# Nanobody variants against a DUF982 domain-containing protein

Target, a DUF982 domain-containing protein from the Rhizobium/Agrobacterium group: MRRDFWDQPVEVIIGDGDHLKSIRNSRDALAYLMTSWPPEKAASFAVAKRICTDAVDGRADSSAAALAFKAAAEEAGILR

Starting nanobody, numbered sequentially along the chain: EVQLVESGGRLVRTGGSLRLSCAASGFTSSILLYGWFRQAPGKEREVVAAIIVSSGFRTHASFVKGRFTISRDNAKNTVYLQMNSLKPEDTAVYYCAAVGISGSDKGPTYWYWGQGTQVTVSS

Predicted structure:
Amino acid sequence: MRRDFWDQPVEVIIGDGDHLKSIRNSRDALAYLMTSWPPEKAASFAVAKRICTDAVDGRADSSAAALAFKAAAEEAGILR
Amino acid sequence: EVQLVESGGRLVRTGGSLRLSCAASGFTSSILLYGWFRQAPGKEREVVAAIIVSSGFRTHASFVKGRFTISRDNAKNTVYLQMNSLKPEDTAVYYCAAVGISGSDKGPTYWYWGQGTQVTVSS
């Protein structure tokens, strides 16, 4: 099992604003990016997808994926 | 293949300001994001700020938001950390870091780290 657990989860706001999803690893981050992201995809979205993909495949550090995901979520307006 | 060199760390008084620089050299066109990290004695390294190269979008840790600002000069391959309203708890070694593509455009991403620069904030 690849070590991919984030020390600091990233909390994202789910559609209605009343609920949060806590993202704790690169696999869940990548799934969220691919299936649940808002339709207007900012430039940091592409960076987050690439780094999270590499982290899932064991080719990048999980802290890089967490940082890139946090930046993308903030740019998209869904970061808590 | 990428080298990062920090500069600008020094002793400053509480309430003071300081600007750190990070000069990037080598295969810098492959870099996707830059970050500033810090580590105080006996503590774990923590993220301070990051900037996405392609968009210029910036994010800051909540404990420095409003006081620190990351920025980048594309022409000079230099990343900055402007630090205002400094507090003794900001005392740490500050590291510049970058995430880039290793080798080919389809290769894995890789972390590059600078040597660190010491910031000391006196009361």

All structures and binding effects here were computed, and none is an experimental finding.

## CDR3 and CDR2 along the target's helices

The binder was altered by P108S and T109W, and its predicted grip loosened. Its Pro108 had rested against target Arg59, and Thr109 had hydrogen-bonded to target Asp54. The variant could not be placed reliably, and the two substitutions' effects could not be separated.

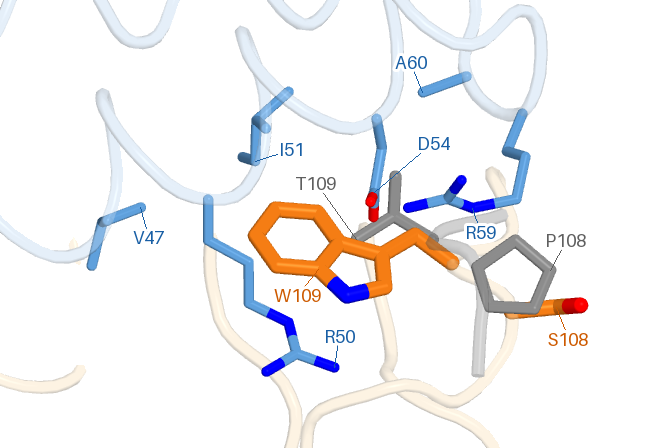
P108S and T109W overlaid on the earlier pose, with old side chains gray, new ones orange and target residues, including Asp54 and Arg59, blue. Here and below, any dashes link polar atoms that lie close in one sampled model; the discussion ignores those that don't recur across predictions.

S54G with T109G seemed to leave predicted affinity higher. Binder Ser54 had only grazed target Ala43 and Val47, and Gly54 made no steady contact. Gly109 traded the bonds to target Asp54 for a backbone hydrogen bond with target Asp61. Binder Tyr110 settled against target Arg59 and Ala60, while binder Asp105 lost its bond to target Arg50. Neither substitution could be credited alone, and both entered the working design.

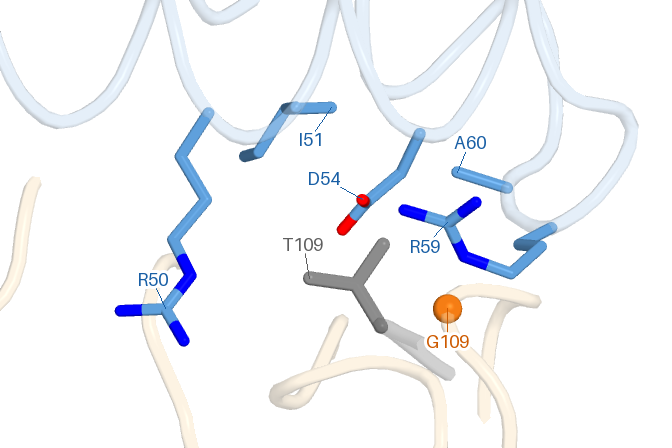
T109G beside target Asp54, Arg59 and Ala60.

Applied to this binder, V99I was predicted to be highly detrimental. Its Val99 had sat against target Ile51 and Ala64, and isoleucine gave no dependable pose. The site may lack room for even one more carbon.

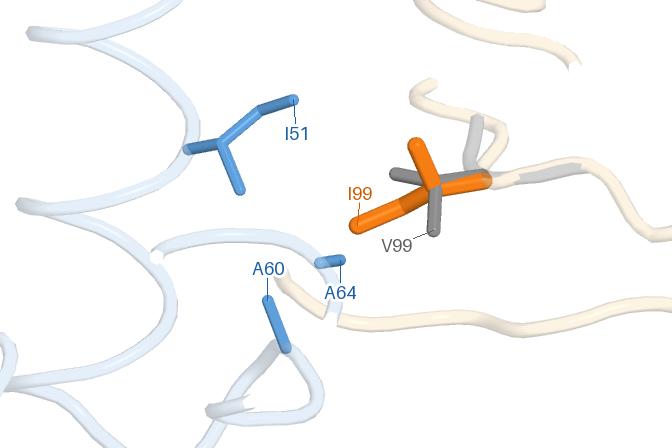
V99I overlaid on the earlier pose, near target Ile51 and Ala64.

The substitution T59D was made, and computed binding declined. Binder Thr59 had touched target Ala71 and hydrogen-bonded to target Glu74. The variant had no convincing placement, plausibly because aspartate would face a like charge.

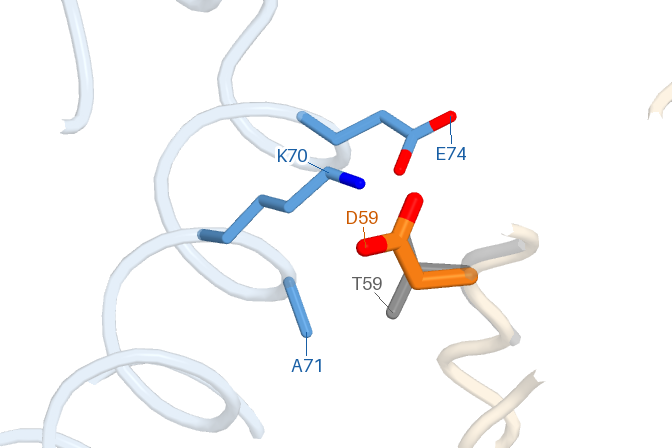
T59D overlaid on the earlier pose, near target Ala71 and Glu74.

The form carrying S55D, R58T and G109T performed better than the working design in the predictions, and replaced it. Binder Asp55 pressed on target Ala43, which serine had only brushed, despite the like charge of target Glu75 nearby. Binder Thr58, like the arginine before it, hardly reached target Glu74. The restored Thr109 bonded to target Asp54 again, with a backbone bond to target Arg59 instead of Asp61.

Binder Asp105 and Gly107 gained backbone bonds to target Arg50. Against that, binder Tyr110 lost its packing, binder Phe57 left target Ala71, and binder Glu44 approached the similarly charged target Asp7. No single substitution could be credited.

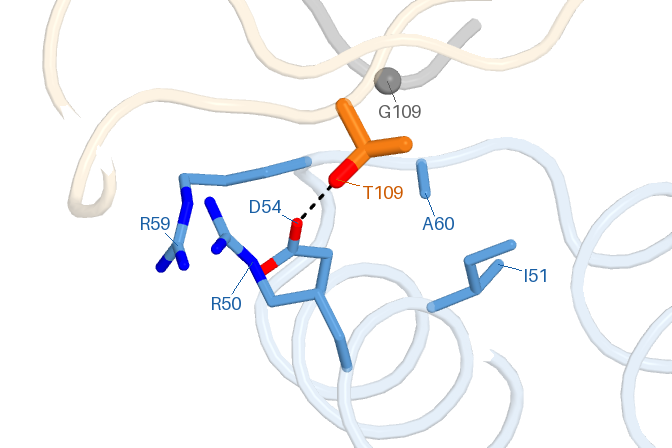
G109T among target Arg50, Asp54 and Arg59.

## The Arg59 loop and the hydrophobic face of the target

P108Y likely favored complex formation, by a large predicted margin, and was carried forward. Tyrosine lay against target Arg59 as proline had, while binder Thr109 gained contact with target Ala60 and binder Gly107 lost its bond to target Arg50. An aromatic ring can stack on arginine's flat, positively charged end, which may explain the gain.

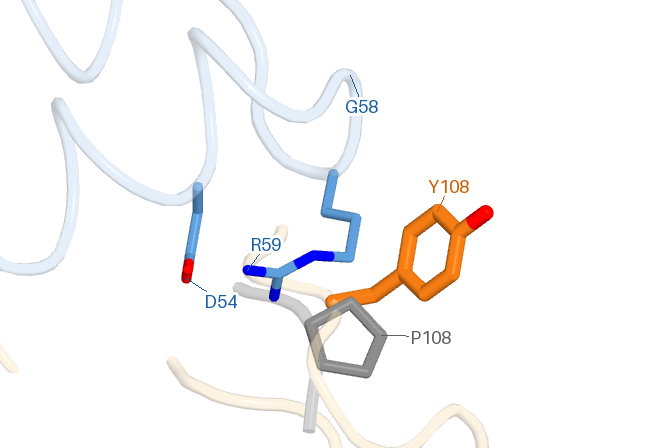
P108Y beside target Gly58 and Arg59.

The binder was altered by A50Q and W111E, and its modelled grip loosened greatly. Its Ala50 had touched target Leu67, while Trp111 had covered target Asp61, Ala64 and Leu67 and hydrogen-bonded to target Ser63. No trustworthy pose remained. Both substitutions put polar groups by a largely nonpolar patch, so either could have been responsible.

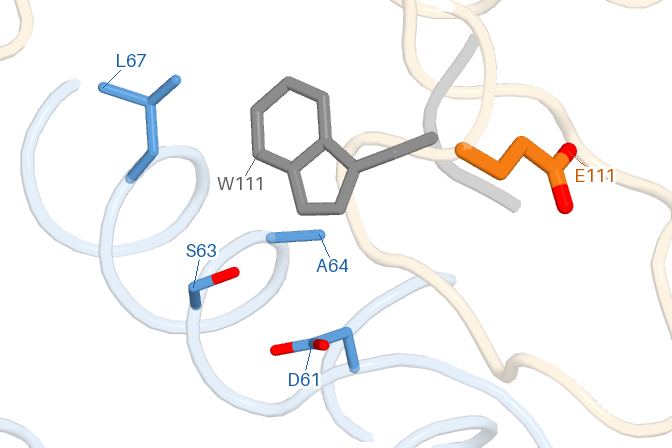
W111E overlaid on the earlier pose, near target Asp61, Ala64 and Leu67.

L32F with G54S appeared to leave predicted affinity far lower. Binder Leu32 had nestled against target Val47 and Ile51, whereas Gly54 had only skimmed target Ala43. The variant's placement was uncertain. Crowding by phenylalanine was plausible, but was not tested alone.

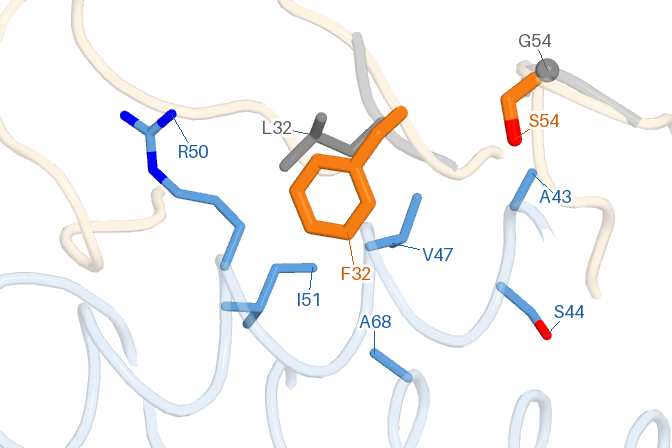
L32F and G54S overlaid on the earlier pose, near target Ala43, Val47 and Ile51.

Applied to the working design, Y108Q was predicted to be strongly detrimental. Glutamine still lay against target Arg59, so the contacts alone did not explain the drop. It fitted the inference that the ring mattered more than simply reaching the arginine.

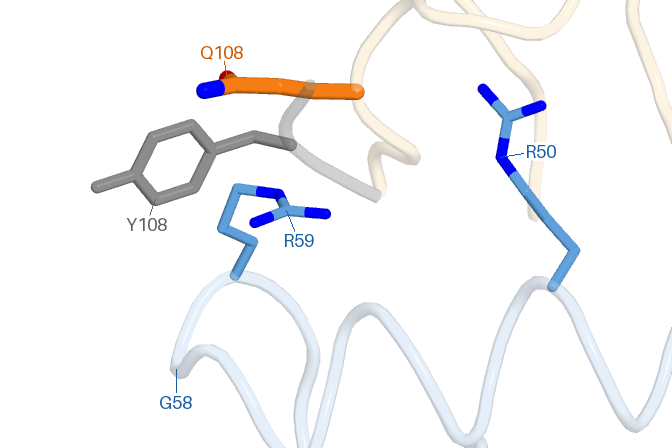
Y108Q beside target Gly58 and Arg59.

The substitution T109W was made on its own, and predicted binding declined steeply. Binder Thr109 had hydrogen-bonded to target Asp54 and the Arg59 backbone while touching target Ala60. Tryptophan yielded no credible pose. Since glycine had been tolerated here in an earlier design, excess bulk seemed a likelier cause than lost hydrogen bonding alone.

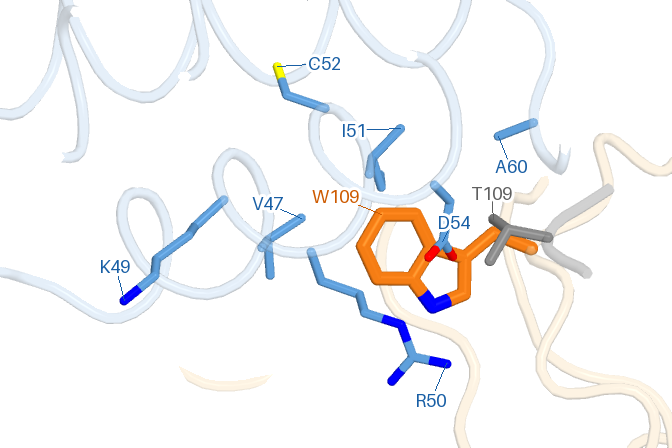
T109W overlaid on the earlier pose, near target Ile51, Asp54 and Ala60.

The A50W form was computed to perform far worse than the working design. Alanine had touched only target Leu67, and tryptophan reached target Lys70 and Ala71 as well. However, binder Thr109 lost its backbone bond to target Arg59, and binder Trp111 its bond to target Ser63. The larger side chain may have pushed CDR3 out of register.

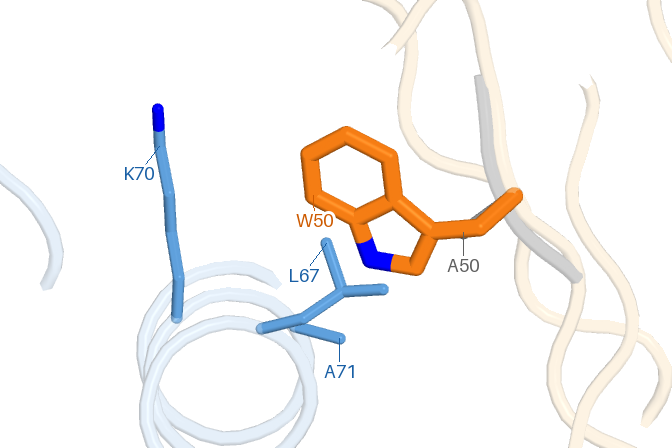
A50W against target Leu67, Lys70 and Ala71.

## The CDR2 edge

D55K with F57Y likely disfavored complex formation, with a large predicted loss. Binder Asp55 had rested on target Ala43 and hydrogen-bonded to its backbone, and Phe57 had lain along target Glu74 and Glu75. Although lysine might have complemented those glutamates, no reliable arrangement emerged, and the blame could not be divided.

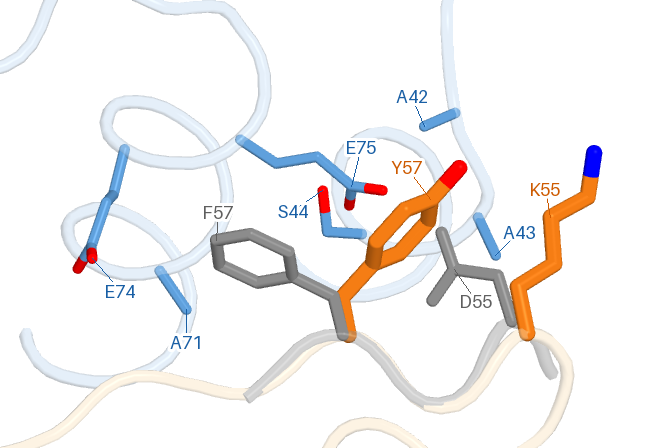
D55K and F57Y overlaid on the earlier pose, near target Ala43, Glu74 and Glu75.

The binder was altered by D55E, and its predicted grip loosened. Glutamate kept the backbone bond to target Ala43 but no longer packed against that residue. The close approach to target Glu75 also disappeared, suggesting that the shorter aspartate's fit outweighed any repulsion.

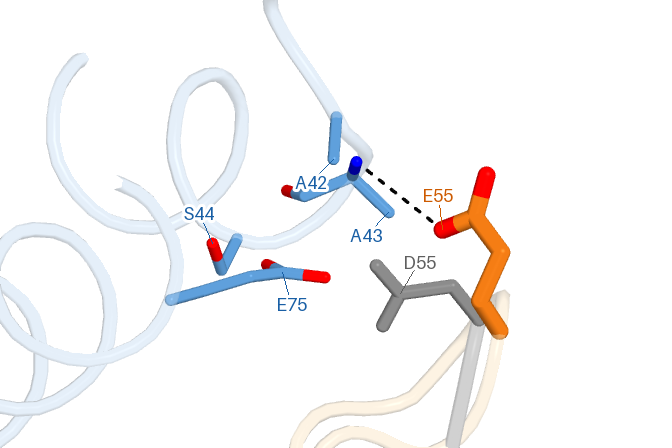
D55E beside target Ala43, Ser44 and Glu75.

D55N with F57M seemed to leave computed affinity much lower. Without a dependable pose, the fate of the contacts with target Ala43, Glu74 and Glu75 was unknown. Asparagine kept aspartate's size without its charge, and methionine removed a ring, so either loss might have mattered.

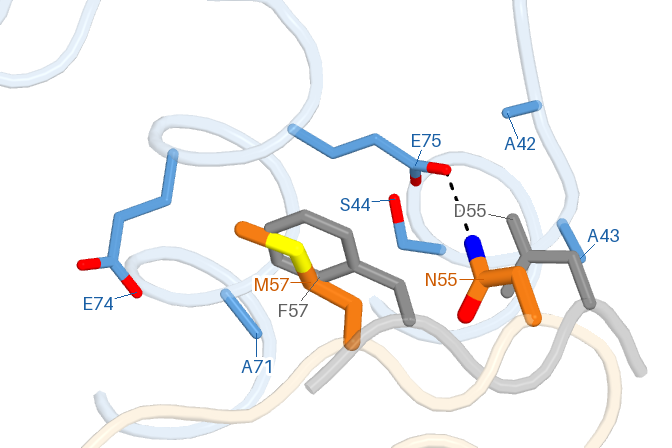
D55N and F57M near target Ala43, Glu74 and Glu75.

## CDR3 and CDR1 at the center of the site

Applied together, I101W, T109N and W111L were predicted to be very detrimental. Binder Trp101 lost isoleucine's contact with target Arg50, though Asn109 still bonded to target Asp54. Binder Leu111 stayed against target Ser63 and Ala64, but lacked tryptophan's bond to the serine and its reach to target Leu67. That leucine met binder Leu33 and Phe37 instead of Ala50, and binder Ile52 left target Val47. The changes were too widespread to assign to one substitution.

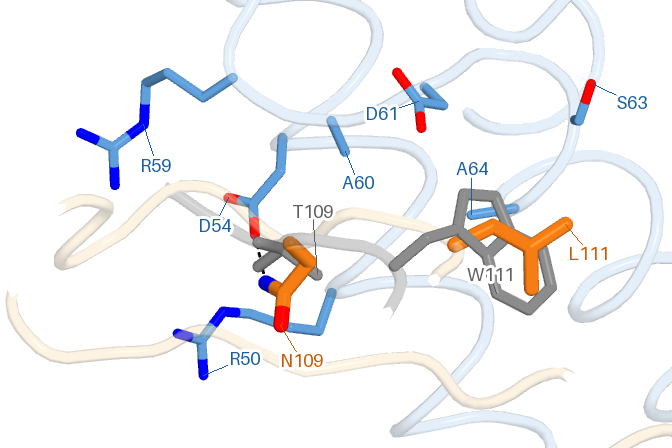
T109N and W111L near target Asp54, Asp61, Ser63 and Ala64.

The substitutions L32I and T109K were made, and modelled binding declined sharply. The variant could not be positioned with confidence. Isoleucine's different branching may have fitted target Val47 and Ile51 poorly, or lysine may have been too long for threonine's place beside target Asp54, despite its complementary charge.

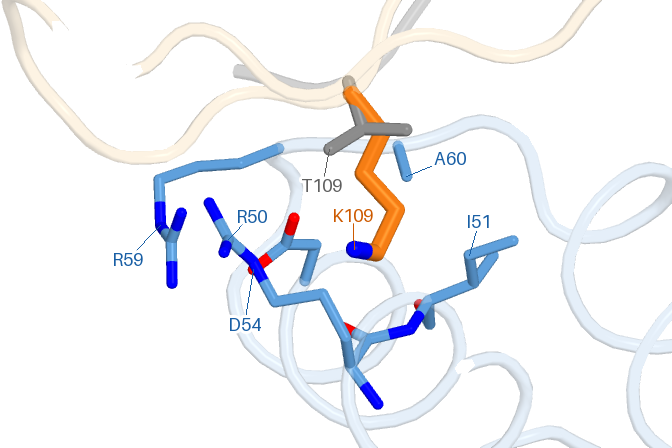
T109K overlaid on the earlier pose, near target Arg50, Asp54 and Arg59.

The W111Y form performed far worse than the working design in the predictions. No settled pose was found. Tyrosine is also aromatic and can donate a hydrogen bond, so tryptophan's particular shape was probably needed to span target Asp61, Ala64 and Leu67 while bonding to target Ser63.

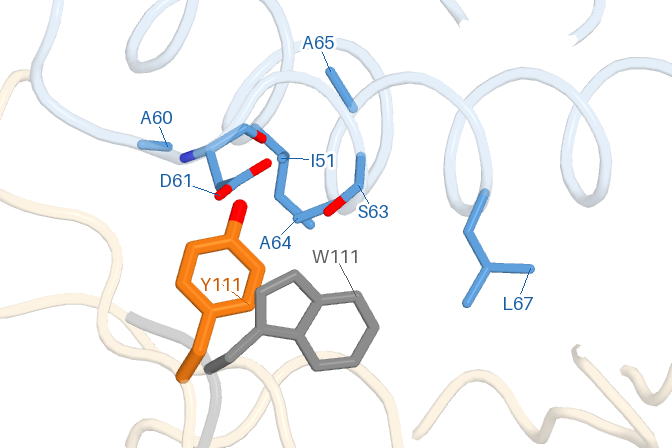
W111Y overlaid on the earlier pose, near target Asp61, Ser63, Ala64 and Leu67.

G107Y, Y108D and W111V together likely disfavored complex formation, by a wide predicted margin. The backbone bond from binder position 107 moved from target Arg59 to Arg50, and Asp108 formed a salt bridge with target Arg59. Binder Val111 scarcely reached the patch tryptophan had covered, while binder Leu33 and Phe37 met target Leu67. The new contacts apparently could not make up for the rings lost at 108 and 111, though no substitution was isolated.

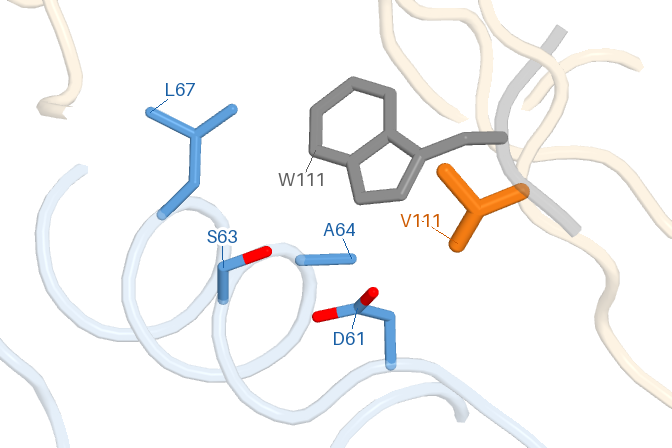
W111V facing target Asp61, Ala64 and Leu67.

The binder was altered by L32Y, and its predicted grip loosened severely. Leucine's fit against target Val47 and Ile51 gave way to an uncertain placement. Together with the phenylalanine and isoleucine variants, this suggested a nonpolar site that was selective about shape.

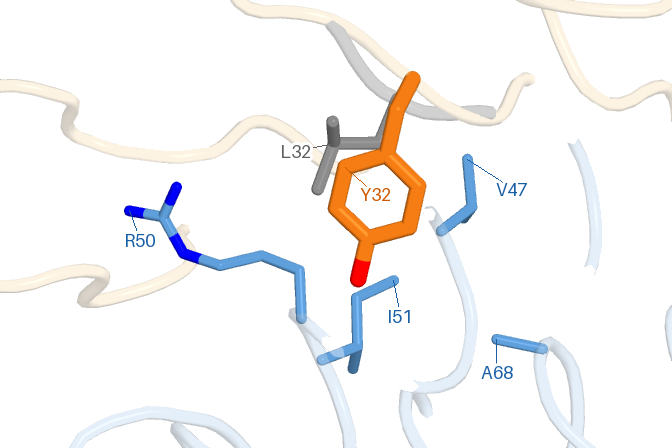
L32Y overlaid on the earlier pose, near target Val47 and Ile51.

## The interface as a whole

The best design carried S54G, S55D, R58T and P108Y, with Thr109 restored. It had a confidently modelled interface and was predicted to bind far better than the start.

Its sequence: EVQLVESGGRLVRTGGSLRLSCAASGFTSSILLYGWFRQAPGKEREVVAAIIVGDGFTTHASFVKGRFTISRDNAKNTVYLQMNSLKPEDTAVYYCAAVGISGSDKGYTYWYWGQGTQVTVSS

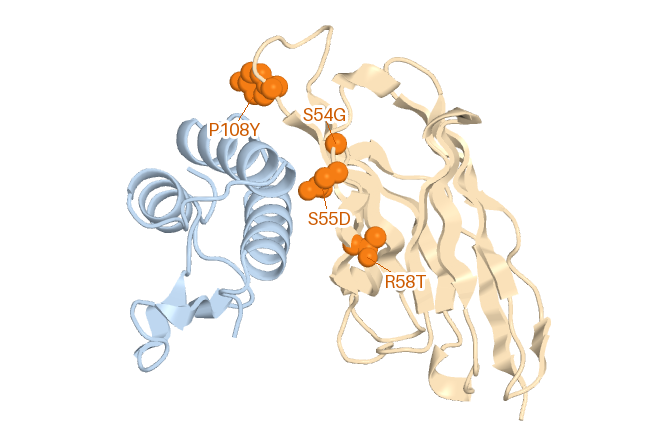
The final complex, with the target pale blue, the binder pale orange and side chains that differ from the start as orange spheres.

In CDR3, the predictions favored an aromatic residue at 108 against target Arg59, a small one such as threonine at 109 beside target Asp54, and tryptophan at 111 across target Asp61 to Leu67. On the nonpolar helical face, they favored closely fitting aliphatic side chains: binder Leu32, Ala50 and Val99. At the CDR2 edge, they preferred a short aspartate at 55 against target Ala43 and an uncharged threonine at 59 bonding to target Glu74. Binder Ile52, Phe57 and Ile101 also made contacts but were never varied alone.

The predictions disfavored extra bulk at binder positions 32, 50, 99 and 109, smaller side chains at 111, and an acid at 59. Neither broader contact nor a new salt bridge ensured better predicted binding when the existing fit was disturbed.